Q: The target is a dATP/dGTP diphosphohydrolase MazZ domain-containing protein from Spirochaetota: MSSTDWREKKREEVFESTLRGLQNRRRIDPSFTLEDLQSALNHLYILDGNDWLGRGELGDIVSAATIAAYEHFQNEWEKSLADFEDEAPKTCSKGEA

The starting design is a nanobody: ELQLVESGGGLVQAGGSLTVSCAASGSSFSSYVVGWSRQAPGKERELVAEITLLGPTFYADTVKGRFTISRDNAKNTLYLQMNSLKPEDTAMYYCAAQGVTSGTGKAIDYWGQGTQVTVSG

Predicted complex (target, then binder):
Amino acid sequence: MSSTDWREKKREEVFESTLRGLQNRRRIDPSFTLEDLQSALNHLYILDGNDWLGRGELGDIVSAATIAAYEHFQNEWEKSLADFEDEAPKTCSKGEA
Amino acid sequence: ELQLVESGGGLVQAGGSLTVSCAASGSSFSSYVVGWSRQAPGKERELVAEITLLGPTFYADTVKGRFTISRDNAKNTLYLQMNSLKPEDTAMYYCAAQGVTSGTGKAIDYWGQGTQVTVSG
């Protein structure tokens, strides 16, 4: 098995596990807000590129995949809010006749 | 400033179970990526498990399915439940936290002094 294969497999595992964890937390924790997610993501950007807890190359993969999962989850959350607004009664003033 | 103290290490037979703990003081664990790393004699330190800022967890392949990381925010304490222990799990286990300093906005790491886990058999 090439070293490239294990990296991609690990990236996918971390991405899926992280995304599933965030989805579950949103479903079961009503105090979890989009602002909480955005704040955590900003911190993860600052932490990115560090040797996460002495992991070396694994740490870089975990950091990148974790950020990607948070970004994907943020996008899906924002889309769900936009879809809700499209389904709600029209509340926006357009400024035209 | 965060201070970390591990406890709960000891001698256990292969196939057994053990929980190690990490008590934090200074600030809340909730502001940090927290986890466990281990170092066996003559080997490099390796990541065992971590909890990311919002709760998702990651495990090294060598412990996945056997170890469980958890956090008690009320006690400001991190745990590692280790089941189905193997002699290969023998190592010094270190609690670690990575966060962002409020003053400089830079990453900072905190490490405990470690607790020894020895698996015989």

With each chain numbered sequentially, how does it sit?

A: CDR2 lies against the target's helices, with binder L54 in a largely hydrophobic pocket. CDR3 covers target H43, I46 and L47, while framework residues help hold the target loop carrying W52 and L53. All structures and outcomes here are computed, not measured.

Q: Is binding enhanced by P to S at position 56?

A: No, it is predicted to diminish. Binder P56 rests against target T18, and the serine variant has no reliable pose. Proline may supply both a nonpolar surface and a restraint on CDR2's shape.

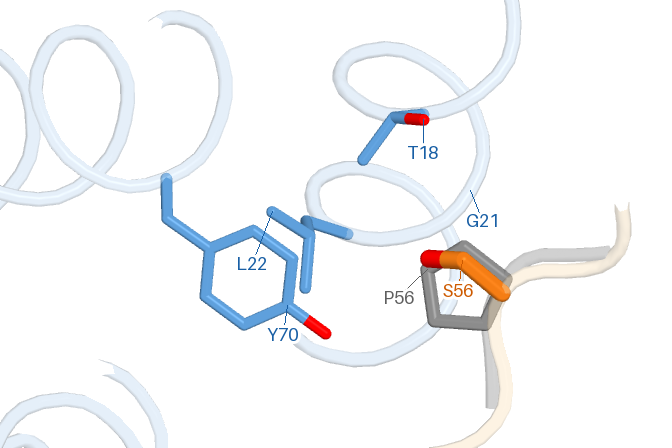
P to S at position 56, overlaid on the earlier pose near target T18, G21 and L22, with the old side chain gray, the new orange and target residues blue. Here and below, any dashes link polar atoms that lie close in one sampled model; only those that persist from model to model count as bonds in the text.

Q: Should G to V at position 105 be considered a downgrade?

A: Yes, a predicted downgrade. This CDR3 glycine only grazes target I46, and with valine the binder cannot be placed confidently. So slight a contact does not explain the loss.

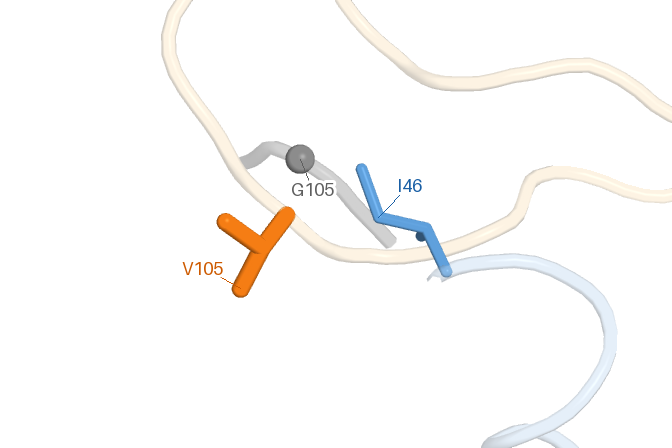
G to V at position 105, beside target I46.

Q: Does L to I at position 54 make the binder stickier?

A: No, less sticky in the prediction. Binder L54 nestles among target L22, F32, L37, A40 and Y70, its backbone hydrogen-bonding to target R25. Isoleucine leaves the pose uncertain. It is similarly hydrophobic but branches nearer the backbone, which suggests that shape matters in this pocket.

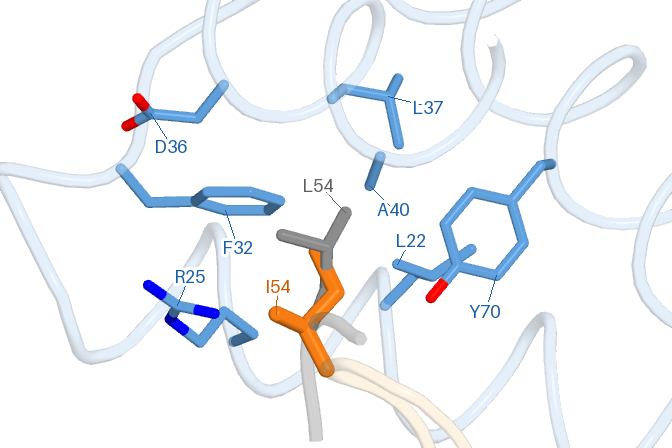
L to I at position 54, among target L22, R25, F32, L37, A40 and Y70.

Q: Would I regret ordering E to W at position 50?

A: Probably; predicted binding gets worse. Binder E50 lies against target W52 and forms a salt bridge with target R55. Tryptophan gives no dependable pose, plausibly because it removes the charge pairing and adds bulk.

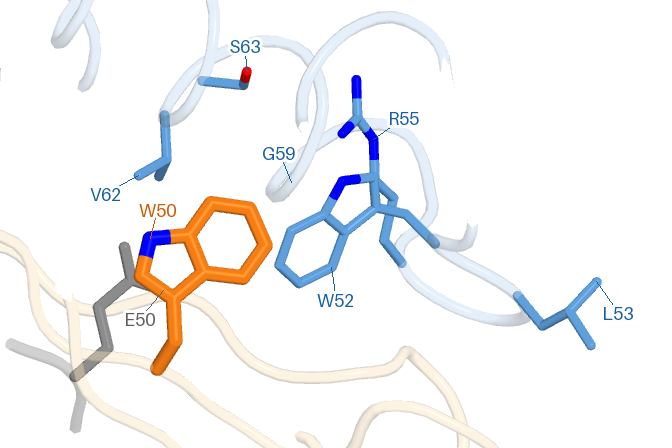
E to W at position 50, near target W52, L53 and R55.

Q: What's the binding verdict on V to E at position 100?

A: Unfavorable: much weaker predicted binding. Binder V100 covers target H43, I46 and L47, while the glutamate variant finds no convincing placement. Burying a charge against this mostly nonpolar patch is probably costly.

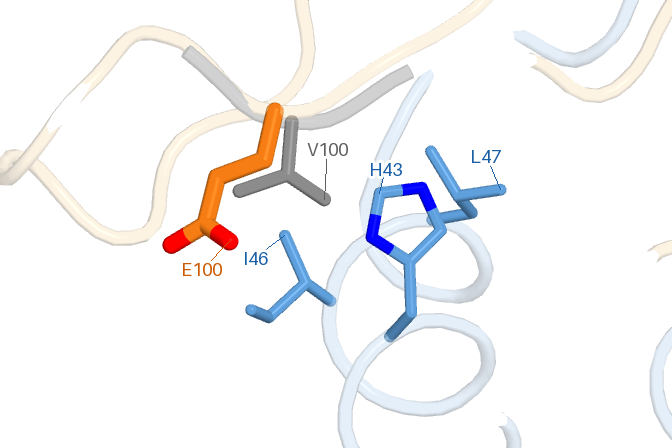
V to E at position 100, facing target H43, I46 and L47.

Q: Does A to Y at position 107 enhance binding?

A: No, modelled binding is diminished. Binder A107 sits at the fringe of target I46, L47 and N50. The tyrosine variant's pose is unresolved; its ring may need more room than this edge offers.

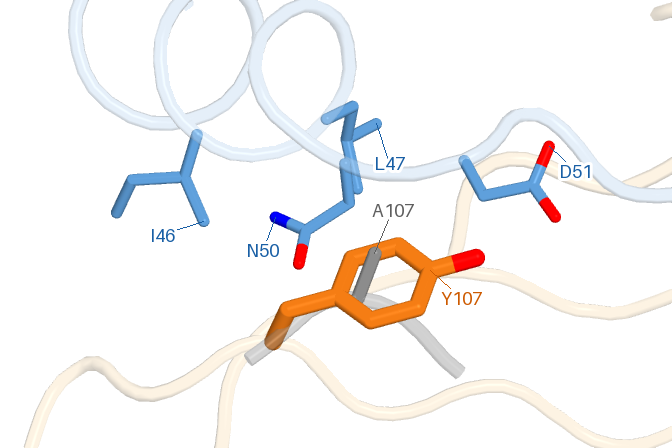
A to Y at position 107, near target I46, L47 and N50.

Q: Is Q to Y at position 98, with A to V at position 107, a downgrade?

A: Yes, a computed downgrade. Binder Q98 contacts target L47 and W52, hydrogen-bonding to the latter, while binder A107 makes only glancing contacts. The variant has no trustworthy pose. Losing that bond or crowding the edge could be responsible, but the two effects cannot be separated.

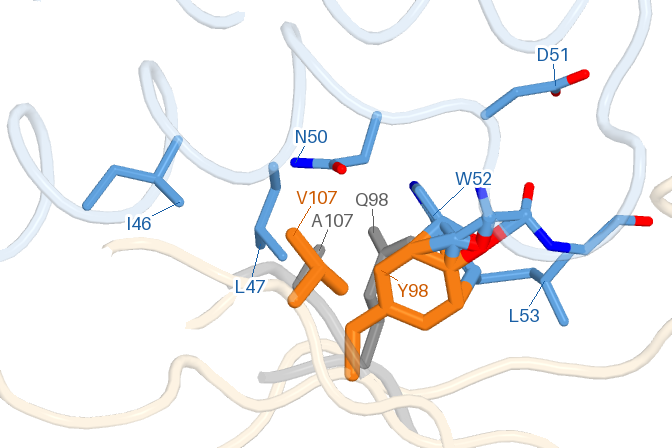
Q to Y at position 98 and A to V at position 107, near target L47, N50 and W52.

Q: Is the binder stickier with G to I at position 99?

A: No, it is expected to be less sticky. Binder G99 just brushes target L47, and isoleucine leaves the placement in doubt. CDR3 may need glycine's small size or backbone freedom here.

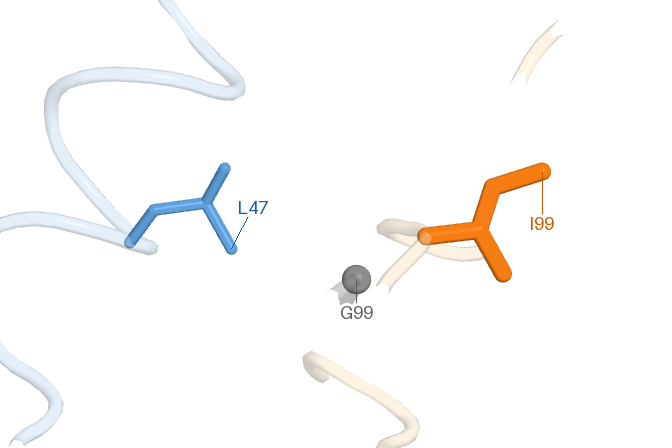
G to I at position 99, beside target L47.

Q: Is T to S at position 52 something I'd regret ordering?

A: No, it improves predicted binding and becomes the working design. Threonine leans on target T66, whereas serine hydrogen-bonds to target Y70. Dropping the methyl group may free the hydroxyl to reach that partner. The gain comes despite binder V33 losing its contact with target W52, and binder A96 with target L53.

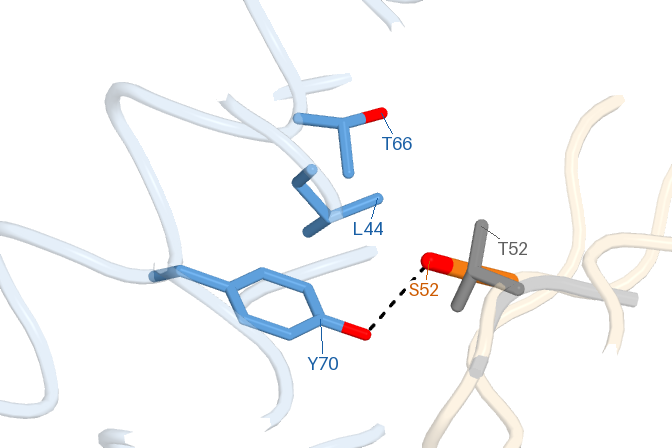
T to S at position 52, near target L44, T66 and Y70.

Q: What's the verdict on S to M at position 52 plus L to M at position 54?

A: Unfavorable: far weaker computed binding. Methionine cannot reproduce serine's hydroxyl bond to target Y70, and a flexible, unbranched chain may fit the pocket less well than binder L54. No reliable pose emerges, and either mutation could account for the loss.

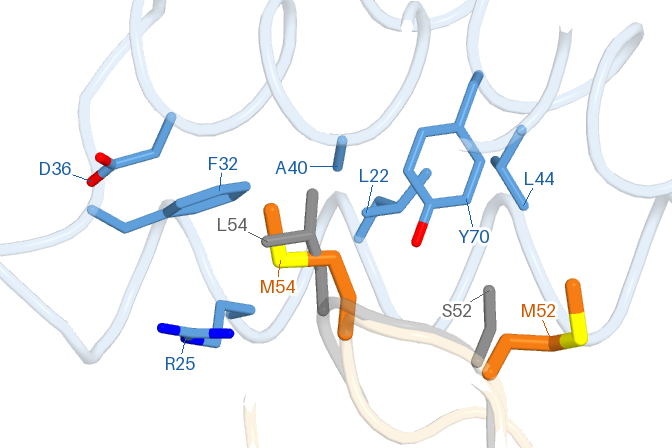
S to M at position 52 and L to M at position 54, near target L22, F32, L44 and Y70.

Q: Is binding enhanced by V to T at position 33?

A: No, the prediction has it diminished. In the working design this CDR1 valine only skims target L44 and L47. Threonine meets target W52, and binder A96 regains target L53, so the added contacts do not explain the decline. A hydroxyl may be unwelcome in these nonpolar surroundings.

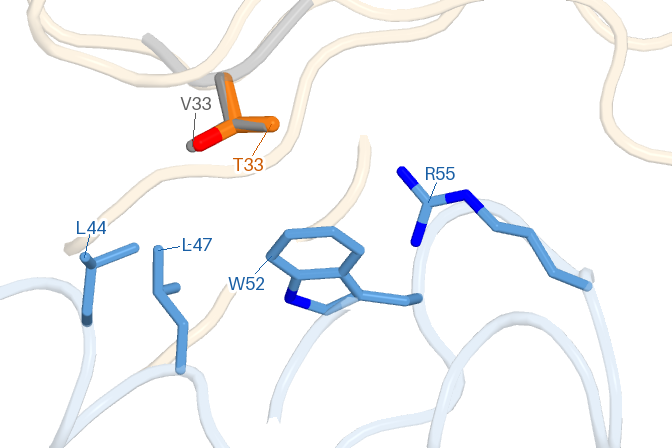
V to T at position 33, near target L44, L47 and W52.

Q: Should T to D at position 101 count as a downgrade?

A: No, a large predicted upgrade, and it joins S52 in the working design. Neither threonine nor aspartate keeps a steady hold on the target. Elsewhere, binder V33 settles against target L47, and binder R45 against target L53. An indirect effect through CDR3's shape or charge is possible, but the cause is unclear.

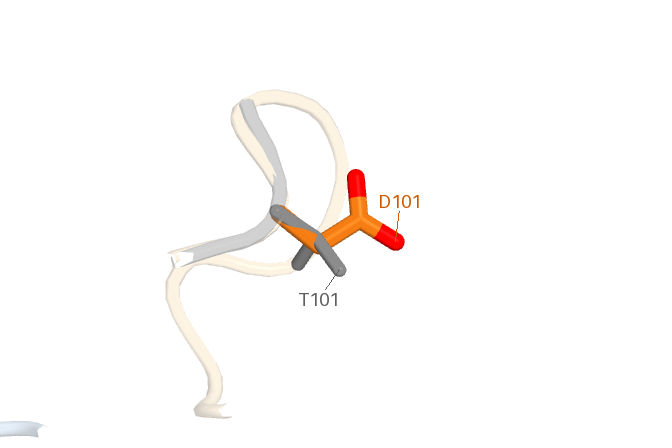
T to D at position 101, with no target residue close enough to draw.

Q: Do V to M at position 33 and D to M at position 109 make it stickier?

A: No, far less sticky as modelled. Binder M33 reaches target L44 as well as L47, while position 109 trades a hydrogen bond to target N50 for packing against target W52 and L53. Binder R45 loses target L53, and binder F58 loses target L58. The new packing apparently fails to repay these losses, though neither mutation can be blamed alone.

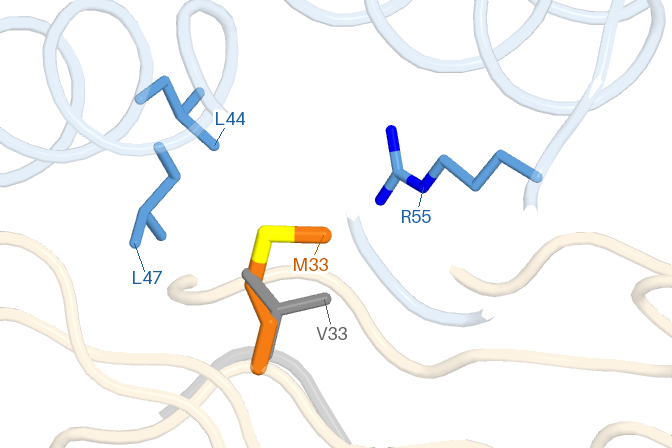
V to M at position 33, near target L44, L47 and R55.

Q: Would I regret ordering F to L at position 29 with F to V at position 58?

A: No, predicted binding improves, and both enter the working design. Position 29 has no lasting target contact before or after. Binder V58 keeps phenylalanine's contacts with target V14 and V62 but gives up target L58, which binder L47 now meets. The smaller side chain may let the surfaces settle together, though position 29 could also contribute indirectly.

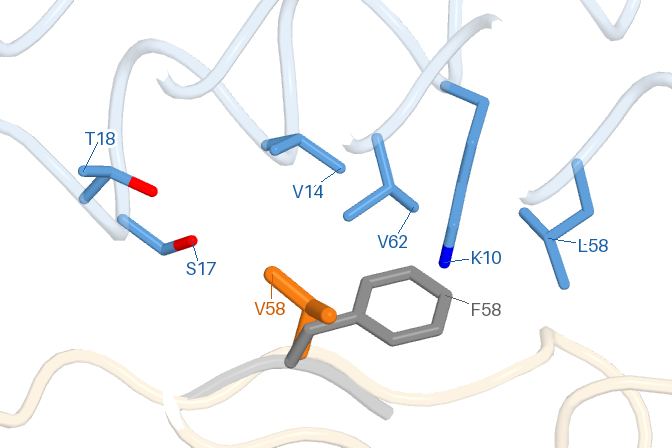
F to V at position 58, near target V14, L58 and V62.

Q: What's the binding verdict on G to R at position 105?

A: Indifferent: no real predicted change, so the working design keeps glycine. Glycine grazes target I46, and arginine only brushes target H43 and I46. A backbone hydrogen bond appears between binder L47 and target G54 without evident benefit. Since arginine is tolerated, size alone seems unlikely to explain valine's result in the starting design.

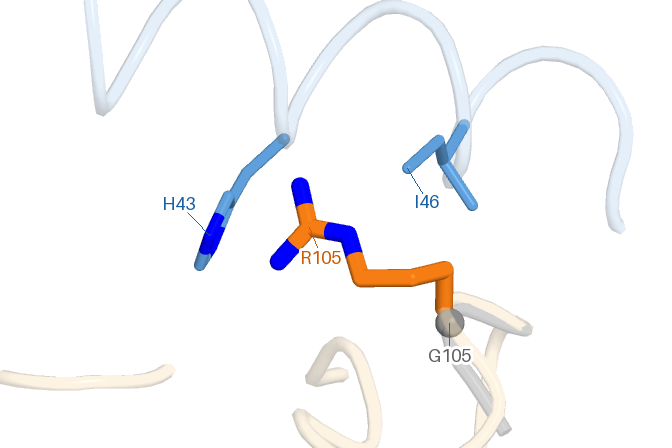
G to R at position 105, beside target H43 and I46.

Q: Is binding enhanced by L to V at position 54 together with G to L at position 99?

A: No, it is predicted to diminish sharply, and the pose is uncertain. Valine may underfill the pocket that binder L54 occupies, while leucine adds bulk where glycine scarcely meets target L47. Both ideas fit the earlier variants at these positions, but each mutation's share is unknown.

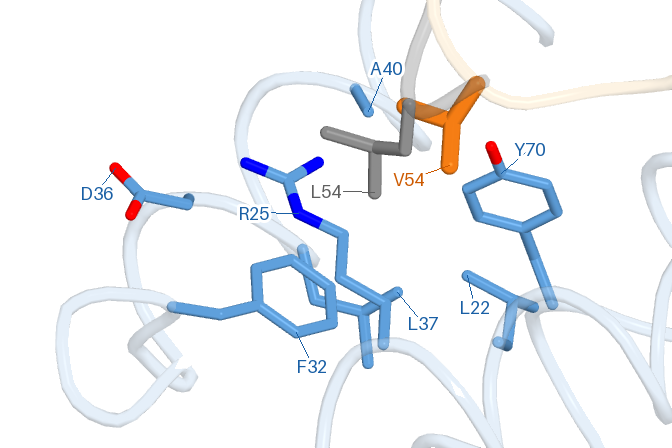
L to V at position 54, among target L22, F32, L37, A40 and Y70.

Q: Which design ranks highest overall?

A: The one combining F to L at position 29, T to S at position 52, F to V at position 58 and T to D at position 101. It has a confidently modelled interface and far better predicted binding than the start: ELQLVESGGGLVQAGGSLTVSCAASGSSLSSYVVGWSRQAPGKERELVAEISLLGPTVYADTVKGRFTISRDNAKNTLYLQMNSLKPEDTAMYYCAAQGVDSGTGKAIDYWGQGTQVTVSG

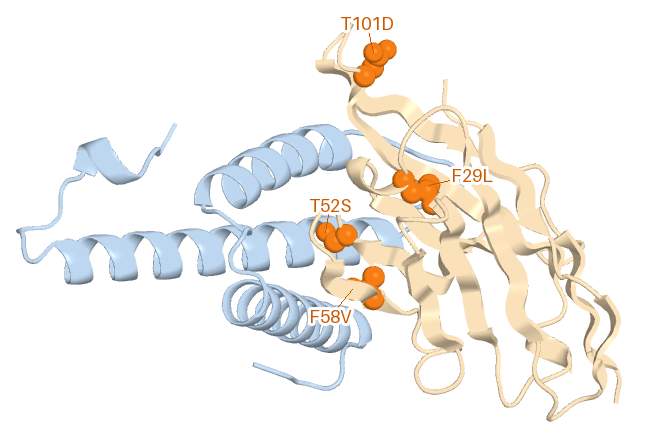
The final complex, with the target pale blue, the binder pale orange and side chains that differ from the start as orange spheres.

Q: What does this target want from a binder?

A: The predictions favor closely fitted nonpolar side chains flanked by polar partners. In CDR2, that means leucine at 54 for the pocket, serine at 52 for target Y70, proline at 56 against target T18, and L53 against target A40 and L44. Glutamate is preferred to tryptophan at 50. Valine at 58 suits target V14 and V62, at least alongside leucine at 29.

In CDR3, they favor valine at 100 on the hydrophobic patch, Q98 and D109 hydrogen-bonding to target W52 and N50 respectively, small residues at 99 and 107, and aspartate at 101 despite its lack of steady contact. Framework R45, L47 and W111 hold the target loop, while binder D61 and K64 form salt bridges with target K10 and E13.

They disfavor reshaping the leucine at 54, putting a negative charge at 100, using threonine at 33 or valine at 105, and trading polar partners for hydrophobic bulk.